Biochemist: The target is the histone-binding protein RBBP4 N-terminal domain-containing protein from Mesangiospermae.

Target sequence: MVNSLSFNPFNEWILATASGDGTIKLFDLRKLSRSLHAFDNHEGEVFQVEWNPNLETVLASHAADKRVMIWDVSRIGEEQADEDAGDGPPELLFVHGGHTAKISELSWNPSEKWVVASVAEDNVLQIWEVAESIYSDDTSNSNNASFLST

Starting binder: QDFTFTFDGVNIRVNPDHPLVELQLELLREYLRRLEAKEPGTKFNRIVERAVRVLEEEVRERRRAAQ

Predicted structure:
Amino acid sequence: MVNSLSFNPFNEWILATASGDGTIKLFDLRKLSRSLHAFDNHEGEVFQVEWNPNLETVLASHAADKRVMIWDVSRIGEEQADEDAGDGPPELLFVHGGHTAKISELSWNPSEKWVVASVAEDNVLQIWEVAESIYSDDTSNSNNASFLST
Amino acid sequence: QDFTFTFDGVNIRVNPDHPLVELQLELLREYLRRLEAKEPGTKFNRIVERAVRVLEEEVRERRRAAQ
């Protein structure tokens, strides 16, 4: 079951889906018969996915594991050190584990490009920012932006 | 239940049991006013506003229970 859809605001053909089977999938609307990529790092049903309105390759998701995950699709297929592989694939940029109840809503701040609001069913609101050290070490966004154009 | 956010580079934590909770709520309302002025009607702002209303109601309930 698909729980959420998010169309990429920079590329009209690119769609991300959140699924009850615990995956996020990227699709090209011109070739819907197969996905471009599947993100399967969440442990449980994925409820929402949302592209960043200011960063073409960045999306956020939340799932039954009470995690918000930040993904950078420009990093798909990058090589990583063996010790880093245990933390997830290279496209998994950040995991926010601050909620102790089921997350109900998530939104990027359209005015501050790395800021997220997330709300859980215990009514806890968290407004947080992905640290610059996480995203500024890598200029691959410009090098790998062509992934979304295929 | 704690609410946290950044306001002009300062992390603010809002706790319904905090002795200064009413000041904390005013700061959170000012944050929301600034968000609306910068870009009105966003989903982000609606999420924040709903959470503020829930927190305000919880504070009112705790004040009544403390009478």

Structural biologist: All structures and outcomes here are computed predictions, untested by experiment.

Biochemist: Are binder substitutions F5->W, F44->Q, I47->V and R50->H good or bad for binding?

Structural biologist: Bad, in the prediction, so the starting binder remains our reference, the best design so far. Neither can be placed reliably on the target, so contacts offer no explanation.

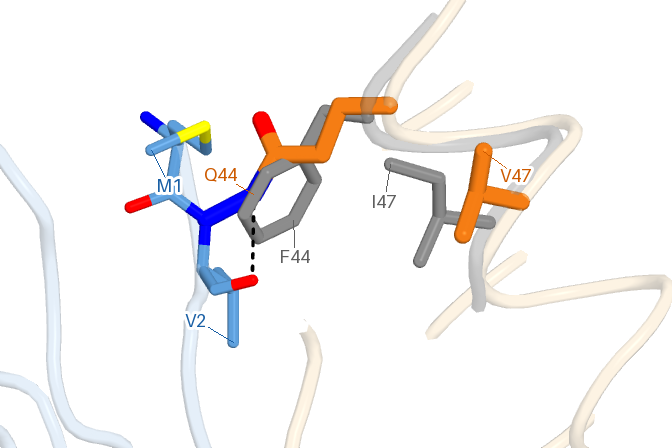
F44->Q and I47->V near target M1 and V2, with the old binder overlaid on the new pose (old side chains gray, new orange, target blue). Dashes in these pictures mark polar contacts in a single prediction; some don't hold up in repeat predictions, and the text doesn't count them.

Biochemist: Does the binder gain or lose affinity with T4->L, E26->P, K43->R and F44->Y?

Structural biologist: It gains greatly in predicted affinity and becomes the reference. A defined interface appears. On helix 2, R43 forms a salt bridge with target E50 and hydrogen-bonds to the target's L106 backbone, while Y44 lies against target S107 through P110 and A117. Binder L4 and P26 make no lasting contact, though no substitution can be credited alone.

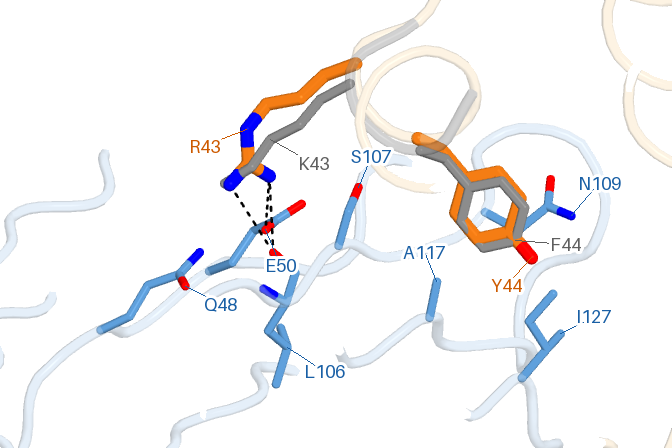
F44->Y and K43->R with target E50, L106, S107, N109 and A117.

Biochemist: If the reference acquires Y31->M and T42->F, which way does binding move?

Structural biologist: Sharply downward, the predictions say. Binder Y31 on helix 1 rests on target I127, and loop residue T42 on target P110. The variant has no reliable placement, and either change could be responsible.

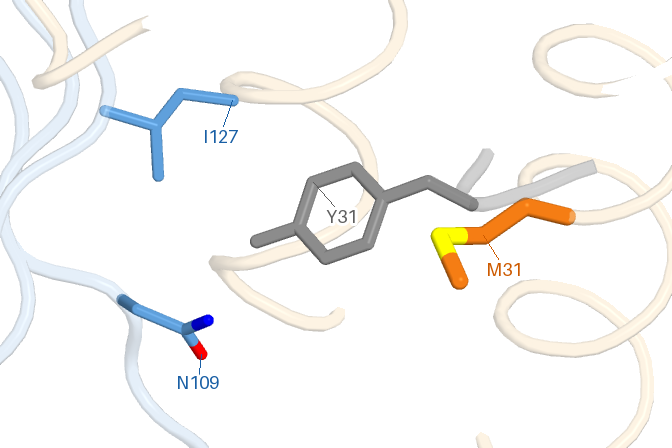
Y31->M overlaid on the reference pose, with target N109 and I127.

Biochemist: Would binding suffer with K38->E and Y44->F?

Structural biologist: No, predicted binding improves, and both carry forward. Binder residue 38, on helix 1, gives up its salt bridge with target E112. Without the hydroxyl, ring 44 trades target P110 for V115 and V116. A better hydrophobic fit may outweigh the lost bridge.

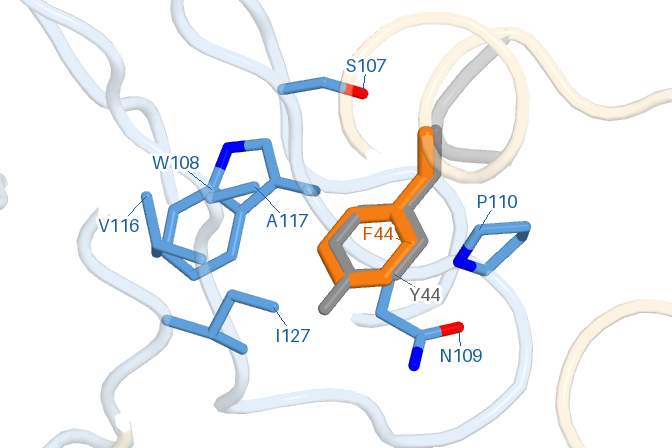
Y44->F with target W108, P110, V116 and A117.

Biochemist: Is D17->G good or bad for binding?

Structural biologist: Very good, as modelled, and this becomes the reference. Neither residue at this loop position holds contact with the target. Elsewhere, binder R43, F44 and I47 gain contacts with target S107, including a backbone hydrogen bond from F44, while binder V10 loses its backbone bond to target E129. Glycine's flexibility may let the binder settle differently.

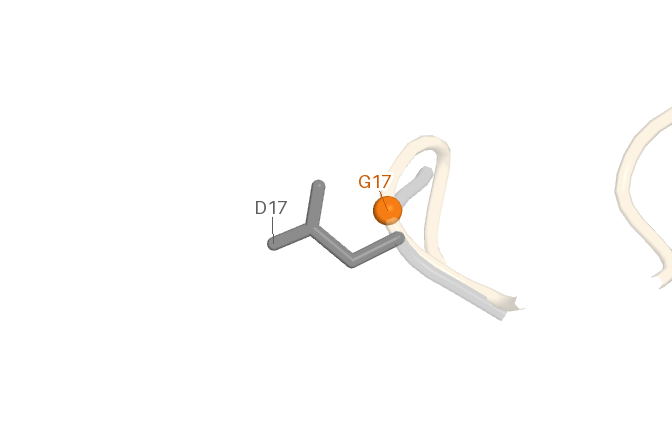
D17->G, with no target residue close enough to draw.

Biochemist: Does T42->M gain or lose affinity against that reference?

Structural biologist: It loses a lot of computed affinity. Both side chains touch target P110, but binder F44 now meets that proline too and loses its backbone bond to target S107. The longer methionine may nudge the start of helix 2 out of position.

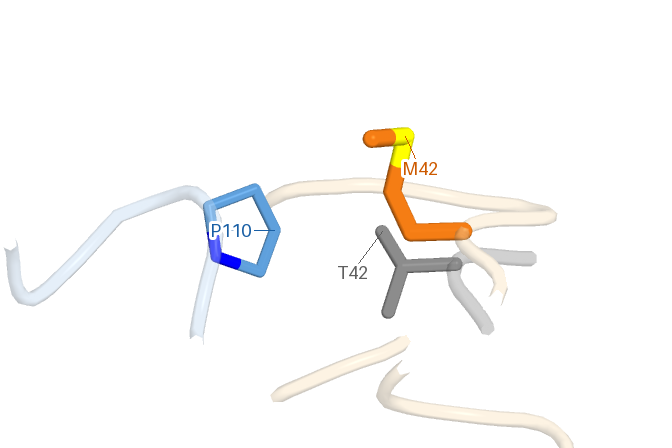
T42->M beside target P110.

Biochemist: Where would R13->L, L28->S, E39->T and V54->S take binding?

Structural biologist: Downward, by prediction. Binder residues 13 and 39 lose hydrogen bonds to target G98 and S111, respectively. The small serines give up packing, at 28 against target L125 and at 54 against target N123. New backbone bonds to target L125 and I127 apparently cannot compensate.

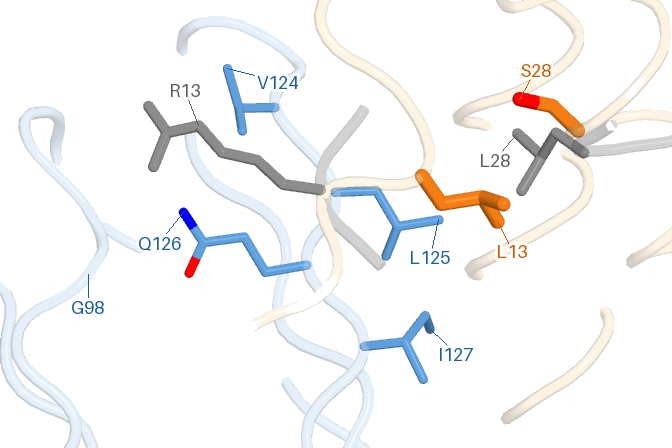
R13->L and L28->S with target G98 and V124 through I127.

Biochemist: Would V14->M with F44->S hurt binding?

Structural biologist: Yes, predicted binding suffers badly, leaving no dependable bound structure. Binder V14 pairs with target L125 through its backbone, whereas F44 nestles against target S107 through N109 and V115 through A117. Serine probably leaves that space unfilled, though methionine may contribute.

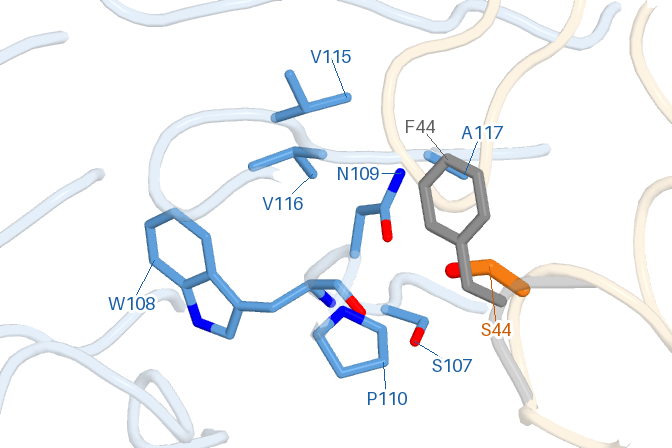
F44->S overlaid on the reference pose, with target W108, V115 and A117.

Biochemist: Good or bad: I12->Y, L35->F, R43->K and A51->D?

Structural biologist: Very bad, as computed, with the binder's placement uncertain. Binder R43 bridges target E50 and E105 while bonding to the L106 backbone, a network lysine may not reproduce. Binder D51 would also put charge beside hydrophobic target L125, and the new rings add bulk near target I127 and N109.

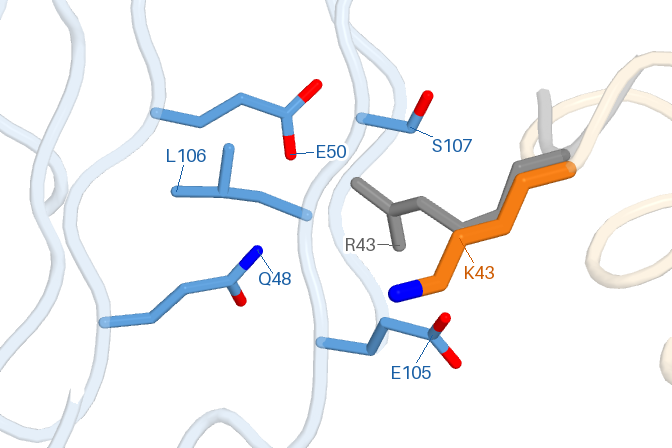
R43->K overlaid on the reference pose, with target E50, E105 and L106.

Biochemist: Is affinity gained or lost with V14->L, I47->R, V48->M and V54->H?

Structural biologist: Much predicted affinity is lost, and no clear complex emerges. Binder I47 fits against target E105 through S107 and V119, while binder V14, V48 and V54 lie along the target's N123 to I127 strand. Every replacement is larger, so crowding is plausible.

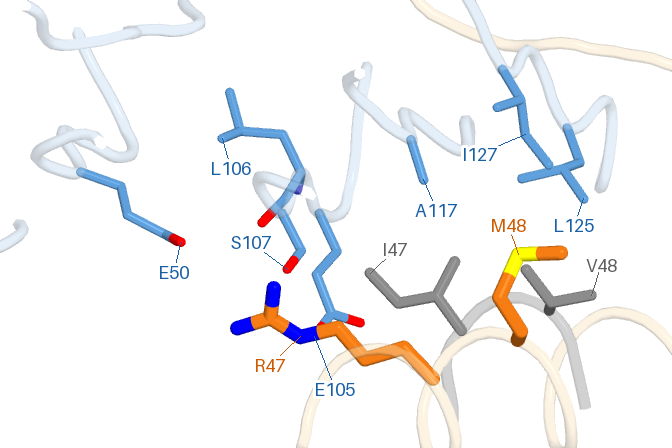
I47->R and V48->M overlaid on the reference pose, with target E105, L106, L125 and I127.

Biochemist: Which direction does binding take with R43->T and I47->Y?

Structural biologist: Steeply downward in the prediction, without a trustworthy placement. Threonine lacks the charge and reach to engage target E50 and E105, and tyrosine may be too bulky for isoleucine's spot against target L106 and V119.

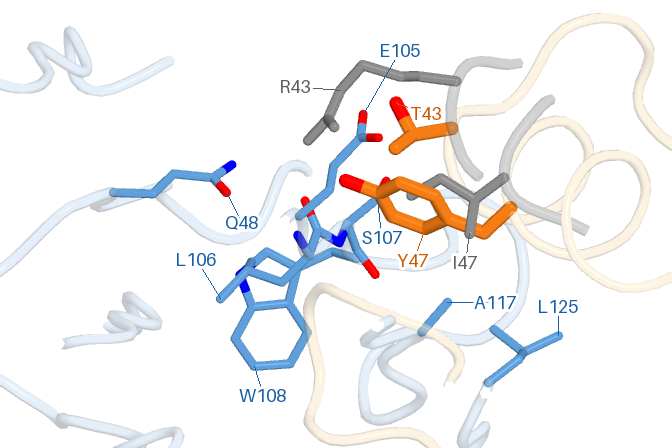
I47->Y and R43->T overlaid on the reference pose, with target E105, L106 and S107.

Biochemist: Would binding suffer from L35->F and F44->L?

Structural biologist: Yes, severely, and the modelled interface becomes undefined. Leucine is hydrophobic but may not replace a flat ring against target W108 and V115. Alternatively, phenylalanine may not fit at binder position 35, where leucine only grazes target N109.

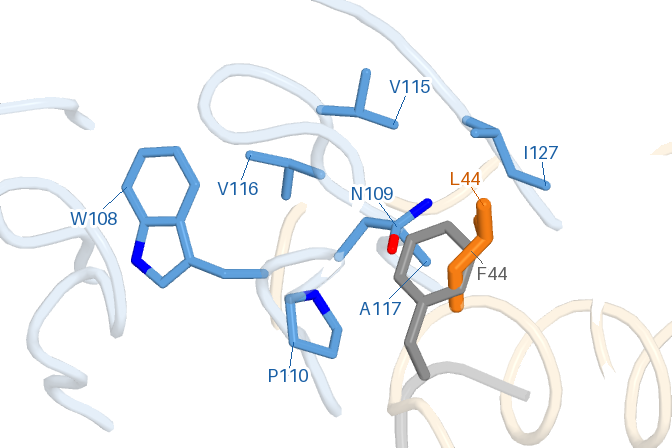
F44->L overlaid on the reference pose, with target W108, N109 and V115.

Biochemist: Are N11->L, Y31->F, F44->S and I47->L good or bad together?

Structural biologist: Very bad for predicted binding, with no convincing arrangement on the target. Losing the binder's F44 ring is again a suspect, but this trial also alters binder residues 11 and 31 beside target I127, and 47 beside target V119.

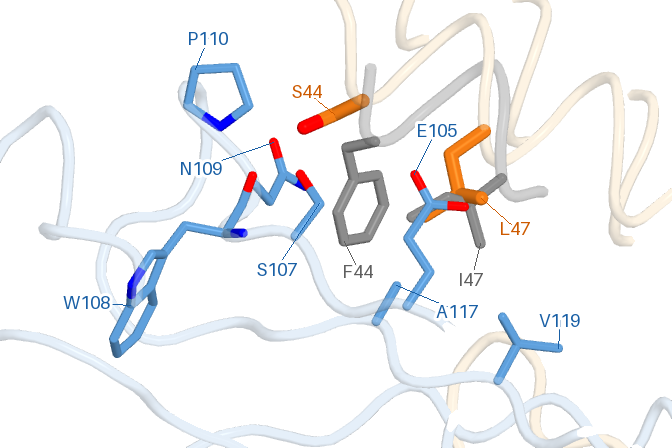
F44->S and I47->L overlaid on the reference pose, with target S107, W108 and V119.

Biochemist: Does a variant with L28->A, F44->W, V48->I and V54->E gain or lose affinity?

Structural biologist: It is expected to lose heavily, and its position is unresolved. Tryptophan may overfill phenylalanine's site, while alanine probably cannot reach target L125. The changes beside target I127 and N123 could matter too.

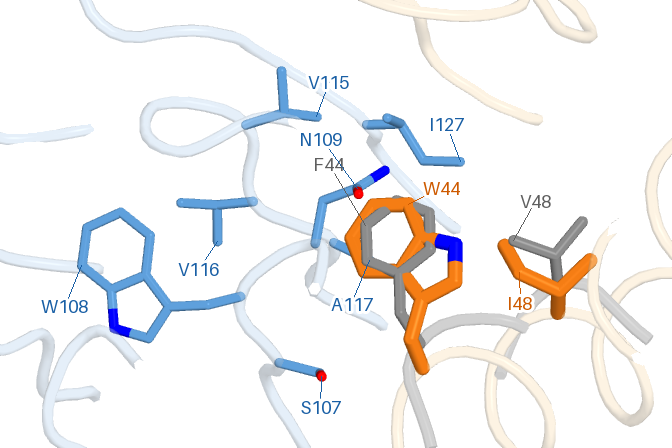
F44->W and V48->I with target W108, V115, A117 and I127.

Biochemist: Suppose the reference takes E39->P and R43->Y. Where does binding go?

Structural biologist: Far down, as predicted, with no settled binding mode. Proline lacks the side chain of binder loop residue E39, which hydrogen-bonds to target S111, and tyrosine cannot form salt bridges with target E50 and E105. Either loss could explain it.

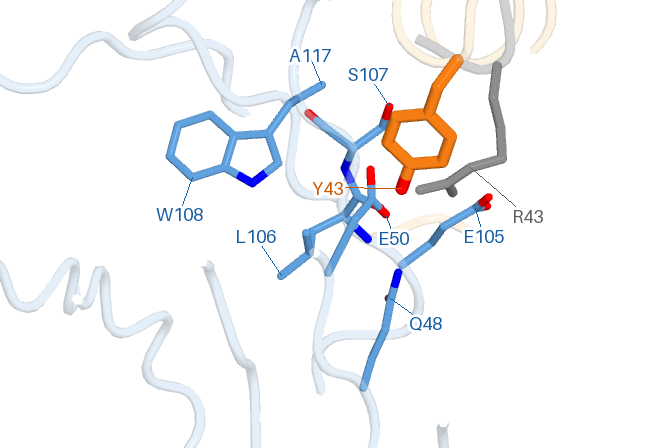
R43->Y overlaid on the reference pose, with target E50, E105 and L106.

Biochemist: Would I12->P, R13->F, E39->G and F44->Y harm binding?

Structural biologist: Yes, modelled binding falls greatly. Proline, lacking an amide hydrogen, loses the binder strand's backbone bond to target I127. Hydrogen bonds to target G98 and from binder residue 39 to target S111 also disappear. Binder Y44 gains one to target N109 but leaves V115 and V116, resembling the earlier tyrosine.

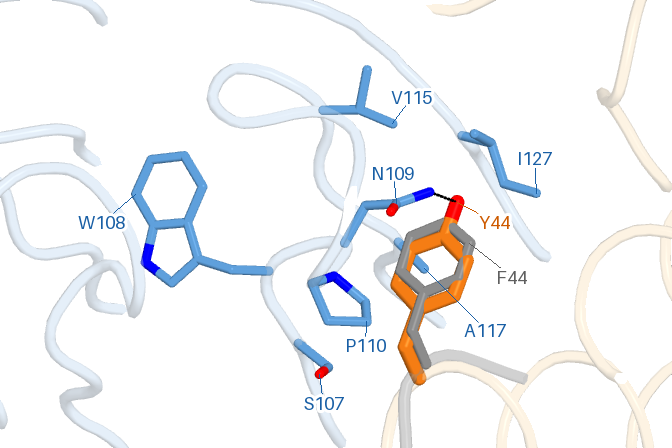
F44->Y with target S107, N109, P110 and V115.

Biochemist: Is L28->Q alone good or bad?

Structural biologist: Very bad, by prediction. This helix 1 leucine sits against target L125, whereas polar glutamine makes no sustained contact. That suggests hydrophobic packing matters here, consistent with the trials containing serine or alanine at this position.

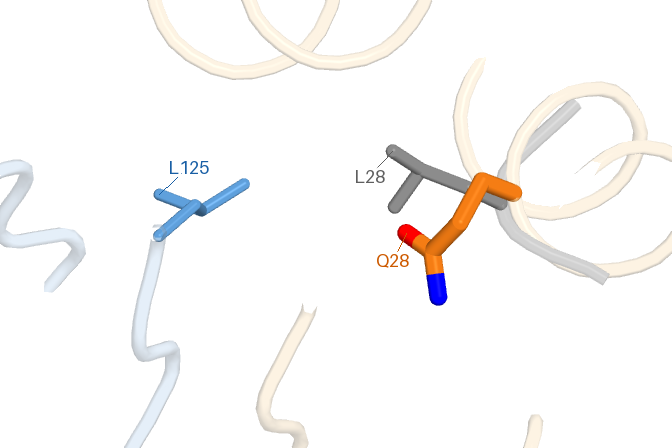
L28->Q beside target L125.

Biochemist: Do I12->V, V14->I, L35->N and E38->Q gain or lose affinity?

Structural biologist: They lose predicted affinity. Strand pairing survives, binder I14 adds packing against target L125, and binder N35 hydrogen-bonds to target N109. However, the shorter V12 stops packing against target I127, binder E39 loses its bond to target S111, and binder F44 leaves target V116. These mixed changes give no clear cause.

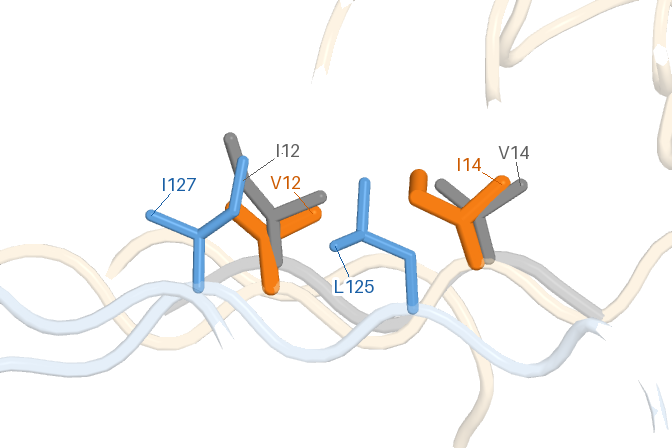
I12->V and V14->I with target L125 and I127.

Biochemist: Which design is best overall?

Structural biologist: The one carrying T4->L, D17->G, E26->P, K38->E and K43->R, with F44 restored. It is predicted to bind far better than the start.

Final binder: QDFLFTFDGVNIRVNPGHPLVELQLPLLREYLRRLEAEEPGTRFNRIVERAVRVLEEEVRERRRAAQ

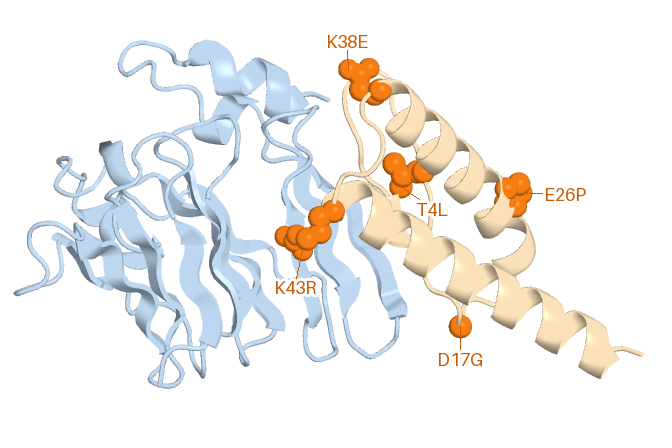
The final complex, target pale blue and binder pale orange, with side chains that differ from the start as orange spheres.

Biochemist: What does this target want from a binder?

Structural biologist: On helix 2, the predictions favor arginine at 43 for target E50 and E105, phenylalanine at 44 against target W108 and V115 through A117, and isoleucine at 47 beside target V119. They also favor binder I12 and V14 pairing with the target's I127 and L125 backbone, leucine at 28 covering target L125, and glycine at loop position 17.

Single substitutions argue against glutamine at binder position 28 and methionine in place of T42. Combined ones suggest, less certainly, avoiding proline in the binder's strand, replacements for R43 or F44, and extra bulk or charge at 47 and 51.